Engineer: The target is a LysM peptidoglycan-binding domain-containing protein from Oceanithermus sp.

Target sequence: MKTFALGVLLVLGGALAGSYRVQPGDTLWRIAVSHDVDLTVLLLLNPEAAGGLKAGTELRLPERHRVAKGETLWRIARRYGTDVATLKRLNGLQSDALAVGQELWVPPAPAASASLCRPLRRFR

Starting binder: DDELFERIARRLRRNVGQDNRGAFRELGRALERDPRRARRVARELAEEFEEDVDDSDDPAQVRLNIAQLRAMIDEPA

Computed backbone of the complex, before any changes:
């Protein structure tokens, strides 16, 4: 009997927008287009996919984060479980400077900490 | 059409060791409009770049550019 911890959230597959299980017939390009994500960023998050895409593989899907007043790359990196160097690579940034309202590609928040522990108190 | 693909290819070649995401975005839009020509261009560039990877200042970046080209022409999973 396997635990159903991830499947328990079941509200919508979109609530688990942090990953995508590759289906037979998928290509990376179609996955990027259908999820409205940048192919470069998708490959940077999933370097193993560069050697060929296999059905059943879990891909990390990037998310968009709009920079709020006073936010830094360091704070954003900690929020999304990554580091400043990774954020700079994902976004092609050459410096740490950010503008309010700037859109950044970020890795998905860690599923265990984001979806199970905090924001969904409503059904507990 | 021929001018668009030649411009995209020239941009990708010029920046083969660098971040090329703008050119890939253009190639991706071209793939939706003329898939056969876009795939041919992507395949030819990937083969060309694979010959250059060891002589590059940044082989990891060249390999990322190759991976993007391959992702546009790769067989379904």
């Amino acid at each position: 009997m396997k635990t159903f911890a991830l499947g328990v959230l079941l509200v919508l597959g979109g609530a688990l927008a942090g990953s995508y299980r590759v289906q037979p017939g998928d290509t990376l390009w179609r996955i990027a287009v259908s999820h409205d994500v940048d192919l470069t960023v998708l490959l940077l998050l999933n370097p193993e996919a560069a050697g060929g895409l296999k059905a059943g593989t879990e891909l990390r899907l990037p998310e968009r984060h709009r920079v709020a007043k006073g936010e830094t790359l360091w704070r954003i990196a900690r929020r999304y479980g990554t580091d400043v160097a990774t954020l700079k690579r994902l976004n092609g940034l050459q410096s740490d400077a950010l503008a309010v309202g700037q859109e950044l590609w970020v890795p998905p928040a860690p599923a265990a900490s984001a979806s199970l522990c905090r924001p969904l108190r409503r059904f507990r | 059409d021929d001018e668009l693909f030649e411009r995209i290819a020239r941009r990708l070649r010029r920046n083969v060791g660098q971040d090329n995401r703008g050119a890939f975005r253009e190639l991706g839009r071209a793939l939706e409009r003329d898939p056969r020509r876009a795939r041919r261009v992507a395949r030819e560039l990937a083969e060309e770049f694979e010959e250059d990877v060891d002589d590059s200042d940044d082989p990891a970046q060249v390999r990322l550019n190759i991976a993007q080209l391959r992702a546009m022409i790769d067989e379904p999973a």

Analyst: All structures and mutation effects here come from computer predictions, not measurements.

Engineer: The first trial combines binder mutations G28W and P76K. G28 grazes target W29, while P76 rests against target G25 and T27. What happens?

Analyst: Predicted binding is much weaker, and the binder has no reliable placement. Tryptophan may crowd the space glycine leaves, or flexible lysine may be a poor substitute for proline's ring.

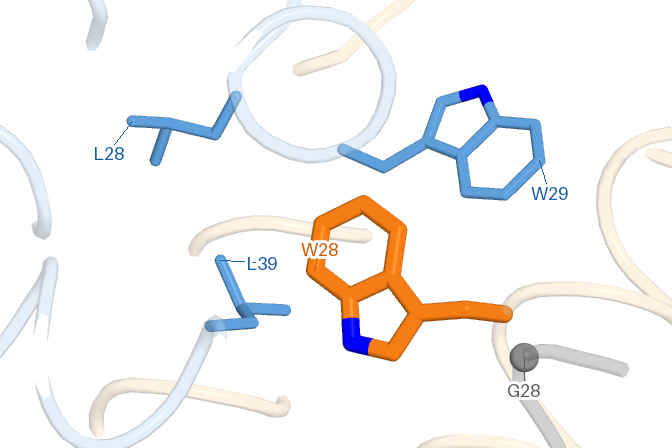
Binder mutation G28W near target L28, W29 and L39, with the old side chain gray, the new one orange and target residues blue. The close-ups each come from a single predicted structure, whose polar contacts are dashed; the discussion ignores those that don't recur across predictions.

Engineer: What about R21E? In the binder's second helix, R21 lies against target T40 and N91 and hydrogen-bonds to the backbone of R89 and L90.

Analyst: It scores far below the starting design, with no dependable binding arrangement. Glutamate cannot donate arginine's hydrogen bonds, and its negative charge probably clashes with nearby target D38.

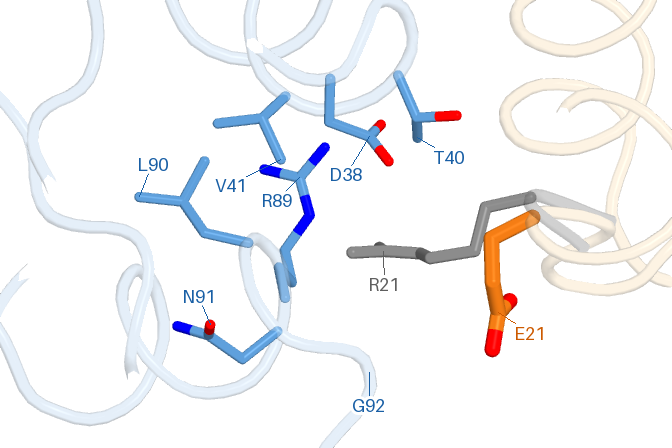
R21E laid onto the earlier design's pose, near target D38, T40, R89 and L90.

Engineer: And D19H? This binder loop residue only brushes target G92.

Analyst: Predicted affinity decreases sharply. H19 makes no lasting contact, binder R21 loses target T40, and binder M72 loses target L39. The aspartate may help shape the loop leading into R21.

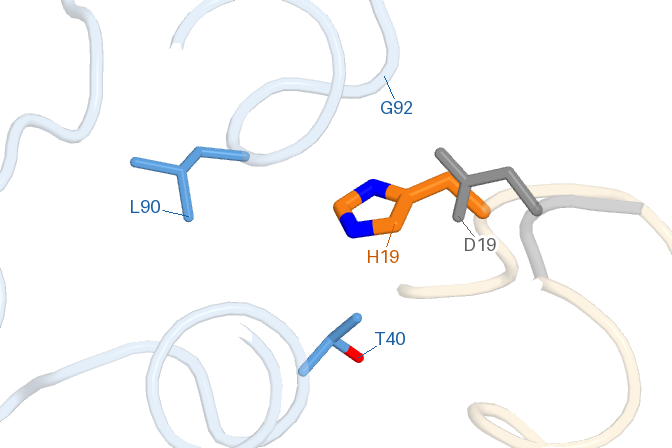
D19H near target T40, L90 and G92.

Engineer: Next are R21D, at the arginine that bonds to the target backbone, and D74H, in the binder's tail, which skims target T27 and G52.

Analyst: The pair is expected to reduce affinity greatly, and the placement becomes uncertain. Another acid at 21 could explain this, though D74H may contribute.

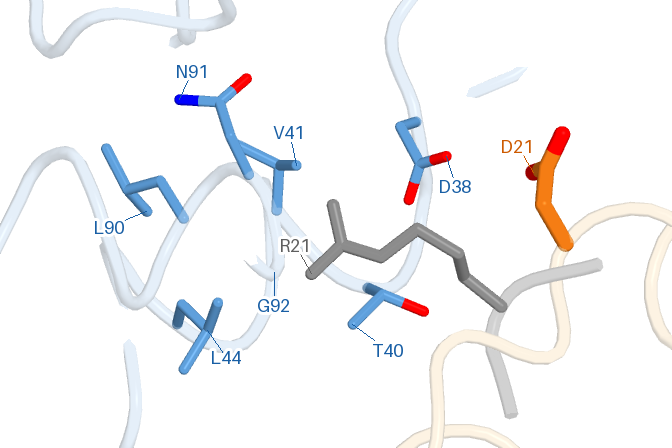
R21D near target D38, T40, L90 and N91.

Engineer: A67, in the binder's fourth helix, sits against target A50. How does A67F fare?

Analyst: It is predicted to bind far more weakly. No convincing complex emerges, probably because the rigid ring is too bulky for this close approach.

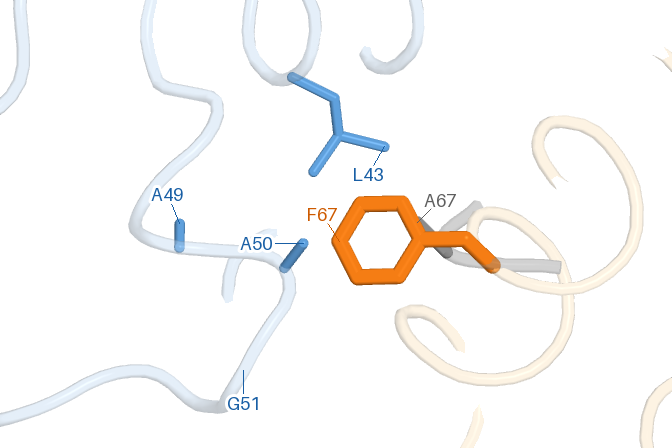
A67F near target L43, A49, A50 and G51.

Engineer: Take L64I with A77V. Binder L64 meets target L44. The terminal A77 makes backbone hydrogen bonds with target G25 and D26 and touches L53, K54 and A55.

Analyst: Predicted binding is weaker. I64 still meets L44, and V77 keeps everything but the G25 bond. Isoleucine's branching may suit the helix less well, but neither mutation is isolated.

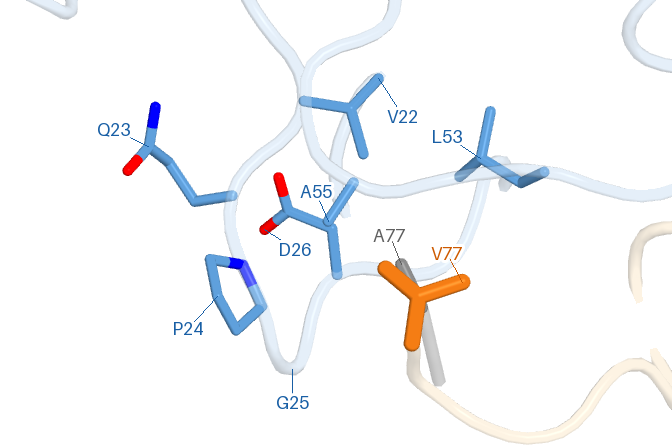
A77V near target G25, D26, L53 and A55.

Engineer: Now Q68N with A77Q, at that same terminal alanine. Binder Q68 contacts target L39, T40 and L43 and hydrogen-bonds to T40.

Analyst: Predicted affinity increases, making this the best design so far. N68 keeps L39, L43 and the T40 hydrogen bond, while Q77 has no stable contact. The shorter amide may fit better, and the terminal contacts appear dispensable.

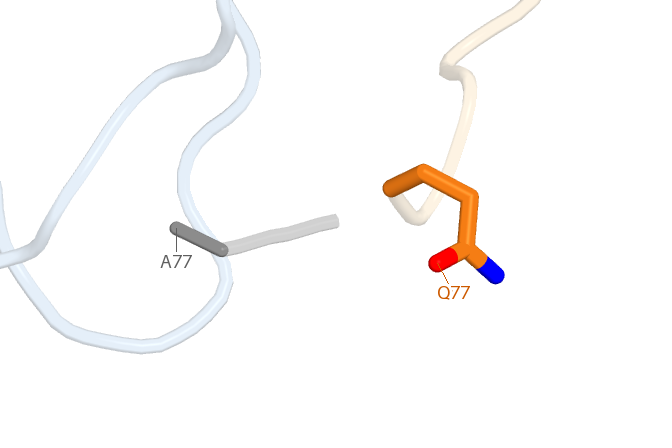
A77Q with the old binder laid onto the new pose and no target residue close enough to draw.

Engineer: From there, what do R25A and M72I do? Binder R25 forms a salt bridge with target D38, and binder M72 leans on target W29.

Analyst: They score below the best design so far. A25 only grazes W29, I72 switches to target L39, and binder N68 trades L39 for closer contact with T40. The lost salt bridge is a plausible cause.

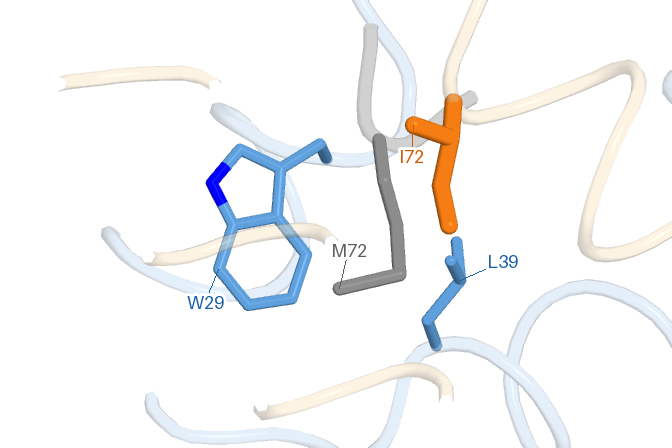
M72I near target W29 and L39.

Engineer: Consider Q61A with N68Q. Binder Q61 has no consistent target contact, while N68 touches target L39 and L43 and bonds to T40.

Analyst: Predicted binding is much weaker. A61 stays clear of the target, and Q68 keeps the hydrogen bond and L43 but misses L39. Binder A67 loses target L43, while P76 gains target D26. This fits a preference for asparagine at 68, although Q61A could also matter.

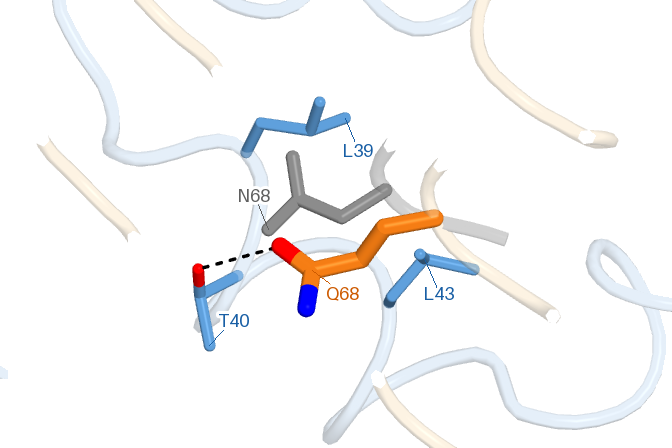
N68Q near target L39, T40 and L43.

Engineer: What if M72I comes with D74E? Binder M72 rests on target W29, and D74 on target T27.

Analyst: That is expected to enhance affinity, and both mutations carry forward. I72 again meets target L39 as binder N68 shifts toward T40. E74 hydrogen-bonds to the backbone of target L53, probably thanks to its longer reach. M72I evidently can be accommodated, which casts more suspicion on R25A earlier.

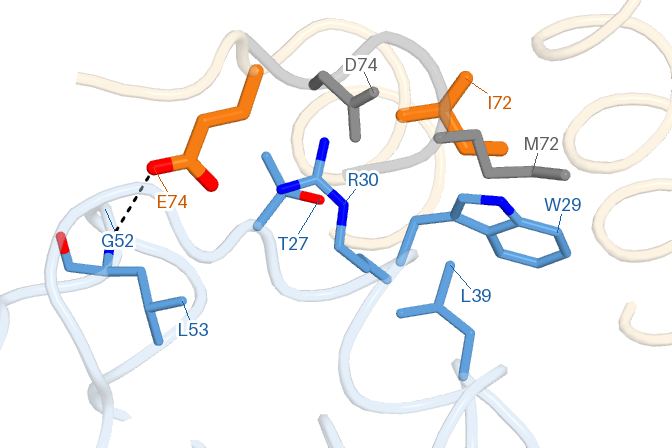
D74E and M72I near target T27, W29, L39 and L53.

Engineer: Next, R21Y and G28M. Binder R21 now contacts target D38 as well as T40, N91 and the R89 and L90 backbone. G28 just reaches target W29.

Analyst: Predicted affinity drops steeply, and the docking is unreliable. Tyrosine lacks arginine's charge and methionine may crowd W29, so either could be responsible.

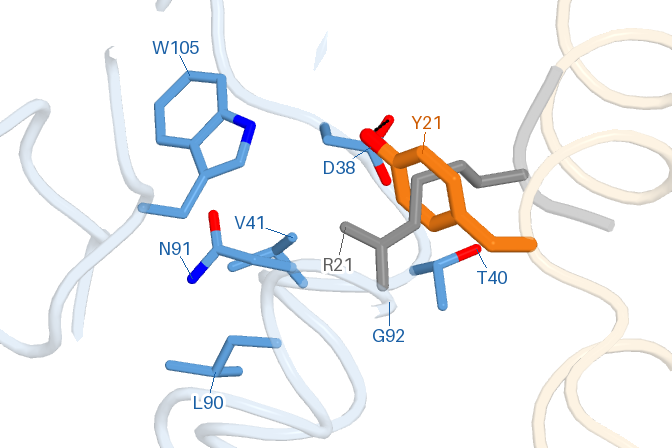
R21Y near target D38, T40, L90 and N91.

Engineer: How about R21E with R29K? Binder R21 has those same partners, and binder R29 lightly touches target W29.

Analyst: This scores far below the best design so far, without a credible placement. R21E was very costly alone, so we learn little about R29K.

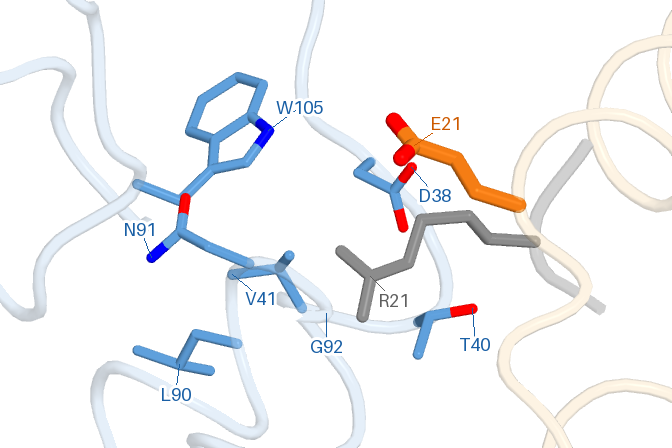
R21E near target D38, T40, L90 and N91.

Engineer: D1S and D52L change the binder's first residue and third helix. Neither aspartate holds a target contact. What is the result?

Analyst: The variant is predicted to bind more tightly and becomes the best design so far. Neither replacement engages the target, so contacts don't explain it. Reduced negative charge or an effect on the fold might.

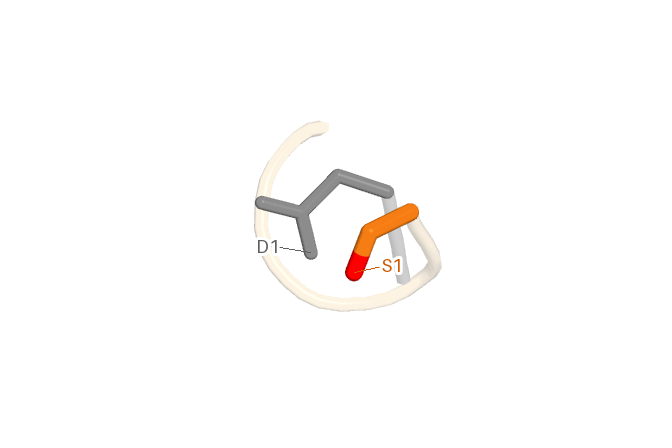
D1S, with no target residue close enough to draw.

Engineer: Then R21Q with Q77A? Binder R21 lies along target D38 and T40 and bonds to the L90 backbone. Q77 now has a backbone hydrogen bond with target G25.

Analyst: Predicted binding is far weaker, even though A77 regains its original contacts. Q21 still touches D38 and T40 but lacks the L90 bond and the positive charge. That seems the likelier cause, though the reversal at 77 may add to it.

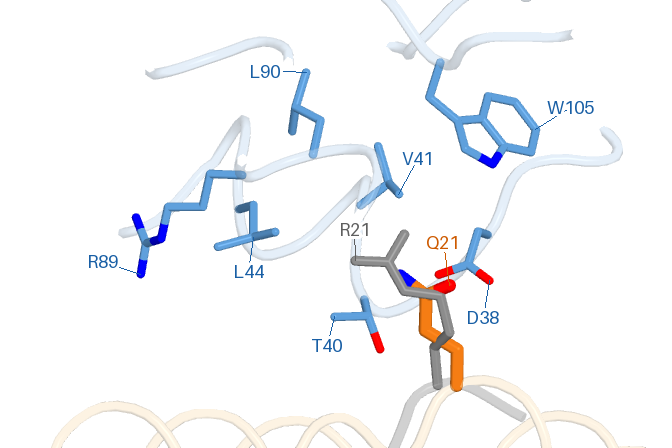
R21Q near target D38, T40, R89 and L90.

Engineer: What about F24W and I72S? Binder F24 skims target W29 and T40, and I72 now only brushes target L39.

Analyst: They are expected to reduce affinity severely, leaving the binder's position unresolved. A larger ring or the loss of a hydrophobic side chain could disturb how the binder's helices fit together.

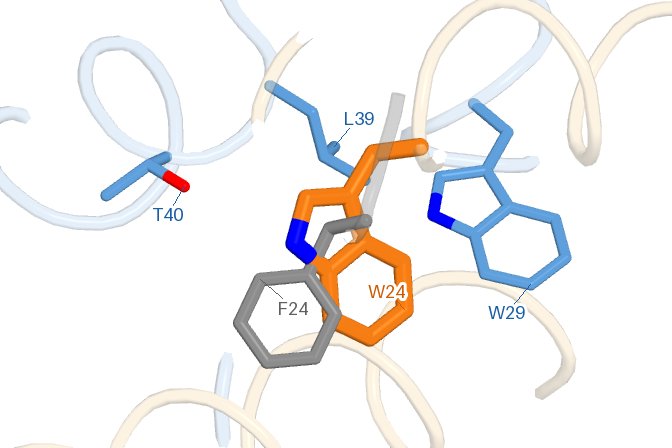
F24W near target W29, L39 and T40.

Engineer: Now A67L with P76A. Binder A67 sits against target L43, and P76 against target G25 and T27.

Analyst: Predicted affinity decreases. L67 adds target A50, but A76 loses its hold. Binder E75 gains a hydrogen bond to target T27, contact with W29 and a salt bridge with R30. Meanwhile, hydrogen bonds disappear between binder E74 and target L53, and between binder G28's backbone and target W29. Losing proline may rearrange the tail, or leucine may be too large.

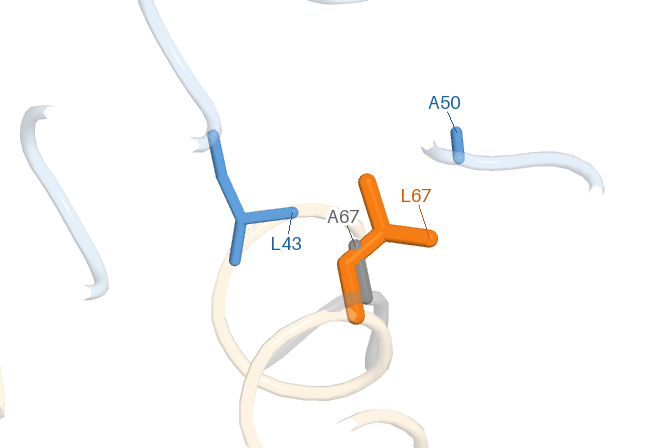
A67L near target L43 and A50.

Engineer: And A23L alone? This residue in the binder's second helix makes no regular target contact.

Analyst: It scores above the best design so far and is kept. L23 doesn't engage the target either, so the benefit is presumably indirect, perhaps steadying the helix that carries binder R21 and R25.

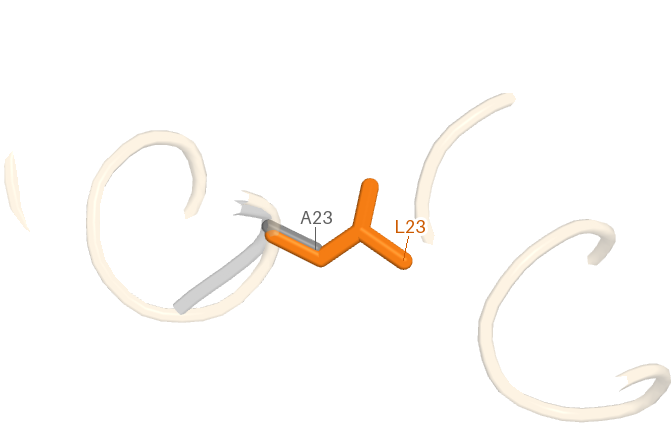
A23L, with no target residue close enough to draw.

Engineer: What does Q61W do? Binder Q61, in the fourth helix, now grazes target R89.

Analyst: It is predicted to bind more weakly. W61 settles against target T40, while binder L64 and N68 lose their packing there. The large ring seems to displace better-fitting neighbors.

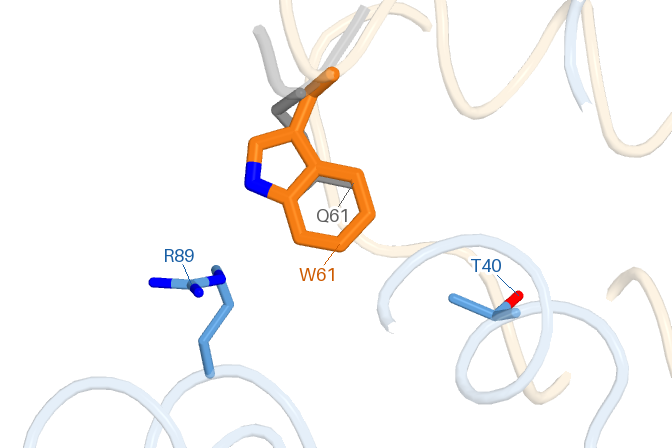
Q61W near target T40 and R89.

Engineer: Which design comes out best overall?

Analyst: The one carrying D1S, A23L, D52L, Q68N, M72I, D74E and A77Q. Its predicted binding is far stronger than the start's, with a confidently modelled interface.

Final binder: SDELFERIARRLRRNVGQDNRGLFRELGRALERDPRRARRVARELAEEFEELVDDSDDPAQVRLNIANLRAIIEEPQ

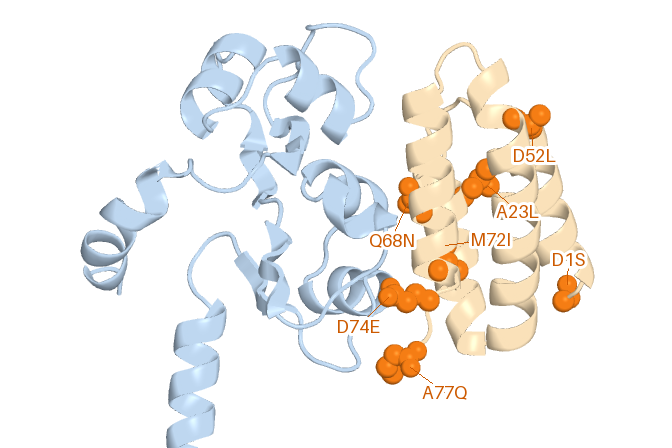
The final complex, with the target pale blue, the binder pale orange and side chains that differ from the start as orange spheres.

Engineer: So what does this target want from a binder?

Analyst: The predictions favor positive charge beside target D38. Binder R21 lies against D38 and T40 and bonds to the L90 backbone, while binder R25 supplies the salt bridge. Every variant replacing R21 scores far lower.

They also favor compact side chains along the fourth helix. Binder L64, A67 and A71 cover target L28, L39, T40, L43, L44 and A50, with N68's short amide hydrogen-bonding to T40. Binder L31 offers a hydrophobic partner for target W29, and P76 rests on target G25 and T27. E74 and I72 are favored as a pair.

The predictions argue against acids at binder position 21, histidine at 19, large aromatics at 61 and 67 and, less certainly, added bulk at 24 and 28. Extra contacts do not guarantee higher predicted affinity, and positions away from the interface, such as 23, can raise it.